User: An arginine sits beside a tryptophan on a helix of my target, a BON domain-containing protein from the Terrabacteria group.

The target sequence is: MTNTNTTVENQKQPDSYEIHLKGHLDARWTGWFDGFTITLTDSGETILTGSVADQAALHGLLKKVRDLGLPLLSINPIKQ

The starting nanobody is: QVQLVESGGGLVQAGGSLRLSCAASGFTHPIIGMAWFRRAPGKEREFVAAIEWRSGTTFYTDSVKGRFTISRDHAKNTVSLQMNSLRPEDTAVYYCAADTLNPKRRVIKTYWGQGTRVTVSA

In silico complex, binder last:
């Protein structure tokens, strides 16, 4: 008997994002983004990669990015 | 095995001083910076002070400027936080953090200590 396994498919999963900033983070900011992979590229960018629990958490993350003062170049959802 | 071990916390009266210390061991990639964060009861962890490992450049949150001094000892892989003129609002668990840079992947990894409690009584 096929049951309602489709309800499991409707469970919300944490969304992942890739965020590009112009400039490299310094020691005062890296701990703010604990849980994220932080890449310092040769081109002088910072890439933050990680998951957020919900839209409220995403907006909290974006507030931190704004407070950095580094230009935000892009933010894109990514697939795990 | 990577370890960050904080020490120096305790109970002190307002106006007093404490010196926190954090010793790093077991790291296989270069440490590029170390920092202190704190978490007061019922609050989120907040930045206190940081030092870039090679340059020695320091950063402080506004509320501790002039009272706290961060310093490093390269030979011992140790960072310290001298906390003077302590106030009750400085009461928190203080966490040491260290950033490493994997030079091939260019990825920063942040490691955290378990924290040391500082209580400042009025």
């Amino acid at each position: 008997m096929t049951n309602t396994n489709t309800t499991v498919e409707n469970q919300k999963q944490p969304d992942s994002y890739e965020i590009h900033l112009k400039g490299h983070l310094d020691a005062r900011w890296t701990g703010w983004f604990d849980g994220f992979t932080i890449t310092l590229t040769d081109s002088g960018e910072t890439i933050l990669t990680g998951s957020v629990a919900d839209q409220a958490a995403l907006h909290g993350l974006l507030k931190k990015v704004r407070d950095l003062g580094l230009p935000l170049l892009s933010i894109n959802p990514i697939k795990q | 095995q990577v370890q960050l071990v904080e020490s120096g916390g305790g109970l002190v009266q307002a106006g007093g001083s404490l010196r926190l210390s954090c010793a790093a061991s077991g790291f296989t990639h270069p440490i590029i910076g170390m920092a202190w964060f704190r978490r007061a009861p019922g609050k989120e962890r907040e930045f206190v002070a940081a030092i870039e490992w090679r340059s020695g450049t320091t950063f402080y949150t506004d509320s501790v400027k002039g009272r706290f001094t961060i310093s490093r000892d390269h030979a011992k892989n140790t960072v310290s936080l001298q906390m003077n003129s302590l106030r009750p609002e400085d009461t928190a668990v203080y966490y040491c953090a260290a950033d490493t840079l994997n030079p091939k992947r260019r990825v920063i990894k942040t490691y955290w200590g378990q924290g040391t409690r500082v209580t400042v009584s009025a």

How are swaps in the nanobody judged?

Expert: Each round is compared with the reference, the best design so far. Structures and binding changes alike are computed, not measured. Numbering runs sequentially along each chain, without an antibody scheme.

User: Is I51L, in CDR2, a gain or a loss for binding?

Expert: Seemingly neither; the prediction is a wash, so I51 stays. The starting design has no reliable placement on the target, and the new leucine only grazes target A27.

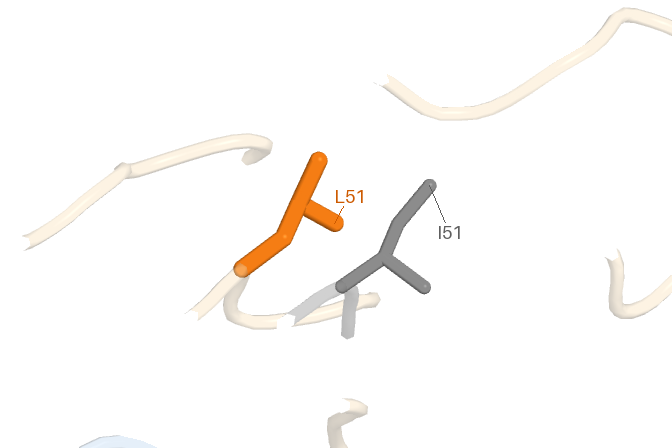
I51L, with no target residue near enough to draw; close-ups show old side chains gray, new ones orange and target residues blue. Each close-up shows one of several predicted models, with close polar atoms joined by dashes; some don't hold up in repeat predictions, and the text doesn't count them.

User: Do E52H in CDR2 plus D99Y and I108L in CDR3 impair binding?

Expert: Yes, predicted binding is impaired, and they are dropped. Neither design docks convincingly, so contacts cannot say why.

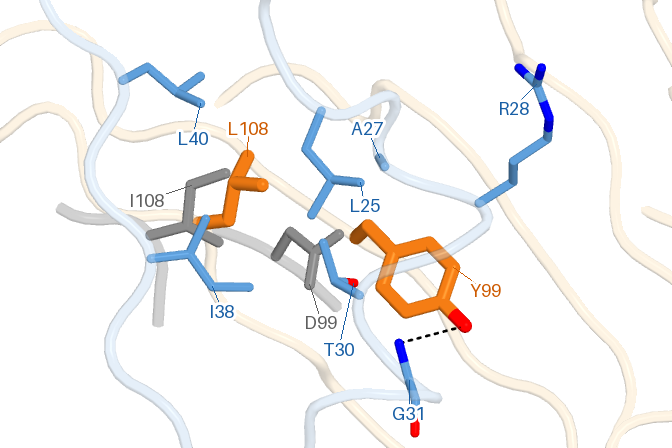
I108L and D99Y, with target residues including T30, I38 and L40.

User: Does D99S make this a weaker binder?

Expert: No, a stronger one in the model, and it becomes the reference. A credible pose appears, with S99 against T30 on the target helix. A small, neutral side chain probably fits where a carboxylate would be costly to bury.

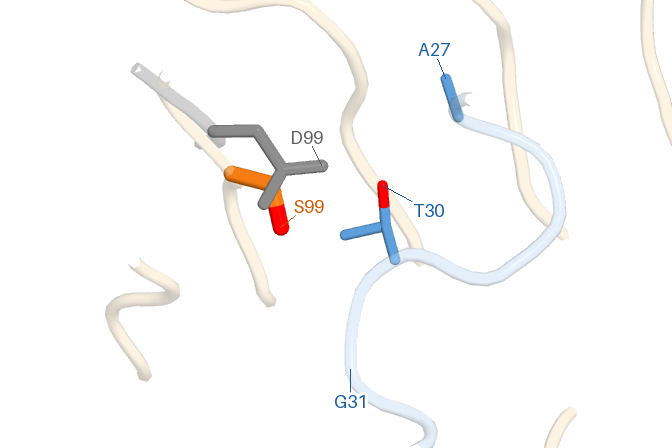
D99S beside target A27, T30 and G31.

User: Is K104R, in CDR3, an upgrade?

Expert: No, more of a predicted sidegrade, so K104 stays. Neither side chain keeps steady contact with the target, although binder R106 now meets target D42.

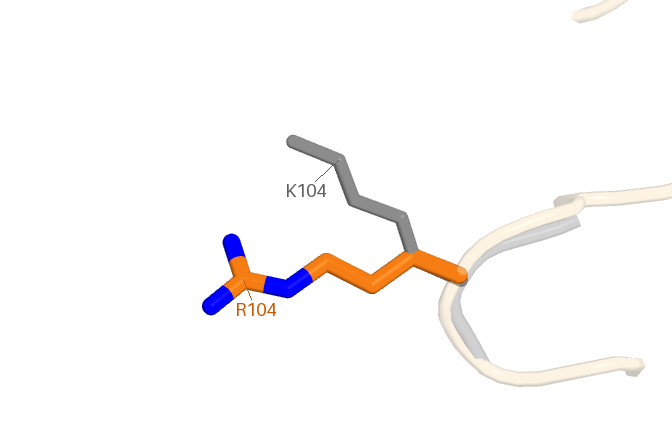
K104R, with no target residue in range.

User: Report the expected outcome of G33Y, in CDR1.

Expert: Likely much impaired relative to the reference. The glycine lightly brushes target A27 and T30, and with tyrosine the pose becomes uncertain. There may be no room for a ring so near the helix.

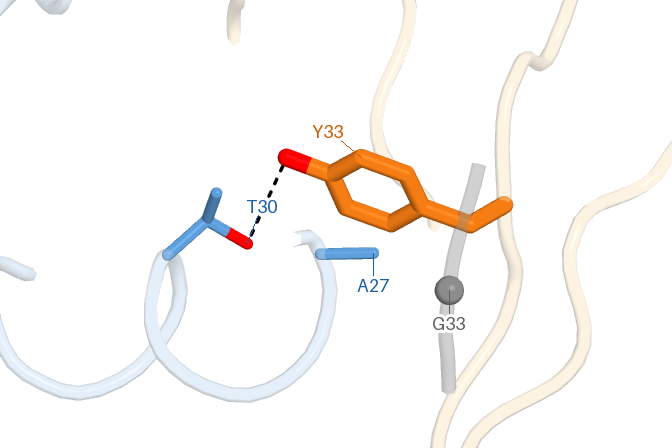
G33Y beside target A27 and T30.

User: Are G33Y, V107Y and I108Y together a gain or a loss?

Expert: A large computed loss, again without a reliable pose. In the reference, binder V107 skims the target strand from T37 to T39, while I108 rests on target I38 and L40 and forms a backbone hydrogen bond with I38. G33Y is very damaging by itself, so the other tyrosines cannot be judged.

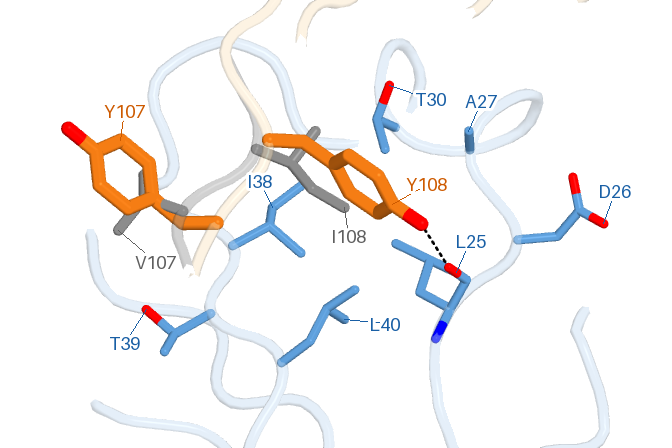
I108Y and V107Y, with target residues including I38, T39 and L40.

User: Does F59L, in CDR2, impair binding?

Expert: No, it improves predicted binding and is carried forward. Phenylalanine lies against target R28, whereas leucine reaches both R28 and W29. Binder I32 also settles on target A27, and T57 on R28, though binder E52 comes near the like-charged target D26. The smaller side chain may let the loops sit closer to the helix.

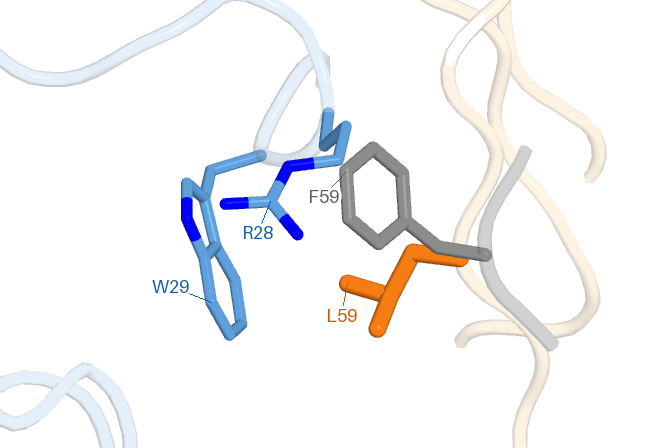
F59L beside target R28 and W29.

User: Does T110L, in CDR3, weaken the binder?

Expert: No, it is modelled as stronger and joins the reference. Threonine hardly reaches target G31, while leucine presses on G31 and D34, plausibly filling space that the glycine leaves open. Binder T58 gains a backbone hydrogen bond to target R28, and I108 gains contact with target T30. Meanwhile binder A35 leaves T30, and E52 leaves target D26 and A27.

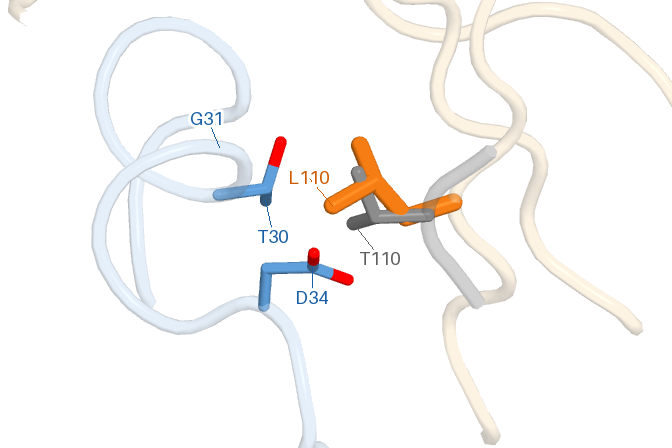
T110L beside target T30, G31 and D34.

User: Is E52R an upgrade?

Expert: No, a predicted downgrade. Both side chains lie against target R28. Arginine adds a salt bridge to target D26 but brings its positive charge close to R28, which may cancel the benefit.

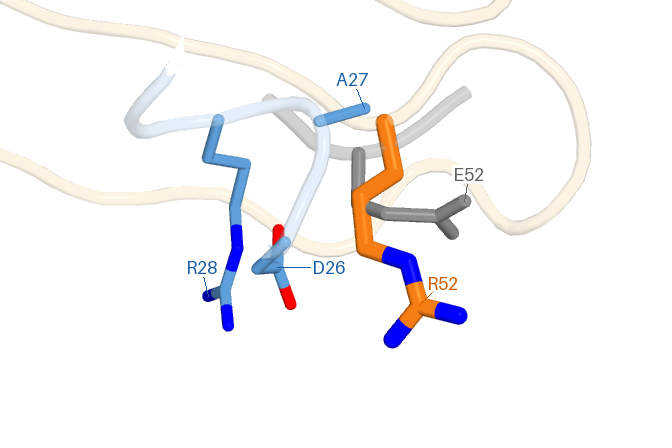
E52R beside target D26, A27 and R28.

User: What is expected of E52N, K104R and R105T together?

Expert: Likely improved binding, and all three enter the reference. Where E52 leaned on target R28, asparagine just brushes D26, A27 and R28. Binder position 104 still has no lasting contact, and 105 grazes target T39 as before. These contacts don't explain the gain, and no single swap can take the credit.

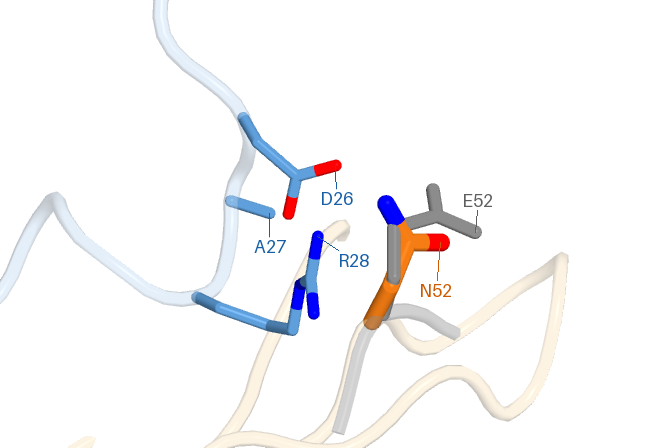
E52N beside target D26, A27 and R28.

User: Is going back with L59F a gain or a loss?

Expert: A large predicted loss. Phenylalanine keeps target R28 but gives up W29, and both binder T57's packing and T58's backbone hydrogen bond to R28 disappear. Binder W112 picks up target G31, apparently too little to compensate. The rigid ring seems to unseat the neighbouring stretch of CDR2.

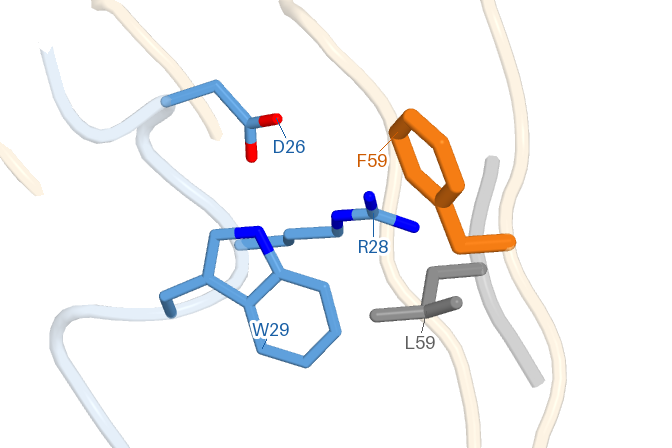
L59F beside target D26, R28 and W29.

User: Does L59Q impair binding?

Expert: No, computed binding is left about intact, and leucine stays. Glutamine loses target R28 but still lies on W29, and binder T57 and T58 keep their hold. That suggests shape matters more here than being hydrophobic.

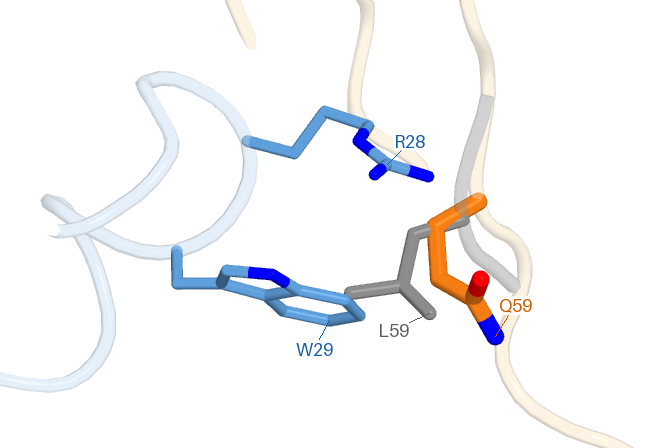
L59Q beside target R28 and W29.

User: Do I51M, N52T and L59W make a weaker binder?

Expert: Yes, far weaker by prediction. Methionine loses isoleucine's faint touch on target R28, and threonine only skims target D26 and R28. Tryptophan, like phenylalanine, keeps R28 but misses W29, while binder T57 and T58 let go of R28. The ring is a reasonable suspect, though this round doesn't isolate it.

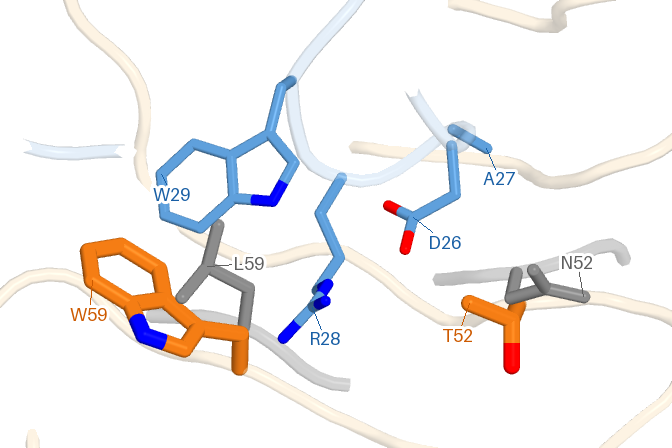
L59W and N52T beside target D26, A27, R28 and W29.

User: Is N52R with L59F and L110T an upgrade?

Expert: No, a steep modelled downgrade. R52 forms a salt bridge with target D26, but F59 loses target W29, and T110 loses target D34 and scarcely reaches G31. Binder T57 and T58 again release R28, and binder R106 loses a hydrogen bond to the target's L40 backbone. L59F alone could account for a loss this large.

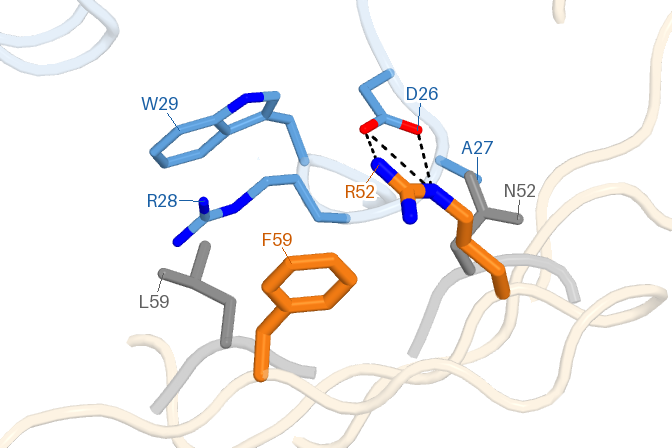
N52R and L59F beside target D26, A27, R28 and W29.

User: Report the expected outcome of I51Q, N52I and I108S.

Expert: Likely severely impaired, with the nanobody in a different pose. Q51 has no stable contact, and I52 sits on target G31 and W32. Position 108 trades its packing on target T30, I38 and L40, and its backbone bond with I38, for a hydrogen bond to target K64. Losing that hydrophobic anchor may drive the shift, but the swaps cannot be separated.

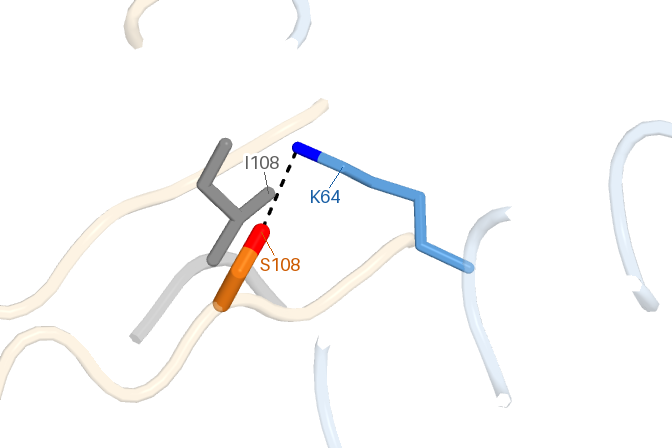
I108S beside target K64, with the old binder laid onto the new pose.

User: Is N52K a gain or a loss?

Expert: Seemingly a loss in predicted binding. Lysine replaces asparagine's light touches with packing on target D26 and R28 and a salt bridge to D26. As with arginine, a long, positive side chain beside R28 may cost more than the bridge returns.

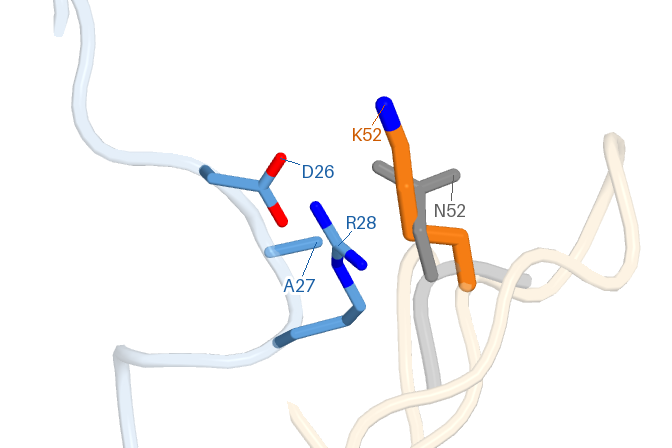
N52K beside target D26, A27 and R28.

User: Does T57L impair binding?

Expert: No, expected binding is about unchanged, so threonine stays. Either side chain rests on target R28, and leucine finds no new partner.

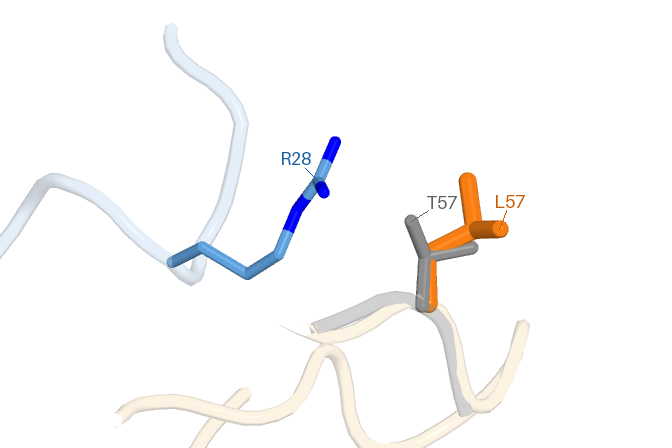
T57L beside target R28.

User: Which design comes out best overall?

Expert: The one carrying E52N, F59L, D99S, K104R, R105T and T110L. It is predicted to bind far better than the start, with a confidently modelled interface.

Its sequence is: QVQLVESGGGLVQAGGSLRLSCAASGFTHPIIGMAWFRRAPGKEREFVAAINWRSGTTLYTDSVKGRFTISRDHAKNTVSLQMNSLRPEDTAVYYCAASTLNPRTRVIKLYWGQGTRVTVSA

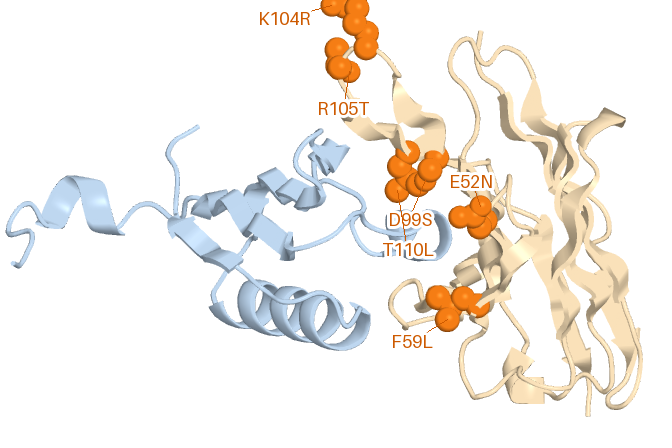
The whole final complex, with the target pale blue, the binder pale orange and side chains that differ from the start as orange spheres.

User: What does this target want from a binder?

Expert: The predictions favor a close fit around its helix. Binder A50, T57, T58 and L59 gather around target R28, and position 59 does best with a medium, non-aromatic side chain that reaches target W29, either leucine or glutamine. A small serine at binder 99 hydrogen-bonds to target T30, and leucine at 110 covers target G31 and D34.

Along the target strand, binder R106 and I108 pair backbone to backbone with L40 and I38, and the isoleucine adds hydrophobic packing. The framework contributes too, though no round tests it: F37 and F47 meet target G31 and W32, while R45 forms a salt bridge and W112 a hydrogen bond with target D34.

On the binder, the predictions favor keeping glycine at 33 and the neutral asparagine at 52. They disfavor tyrosine at 33, aromatic rings at 59, and arginine or lysine at 52, even though both form a salt bridge with target D26.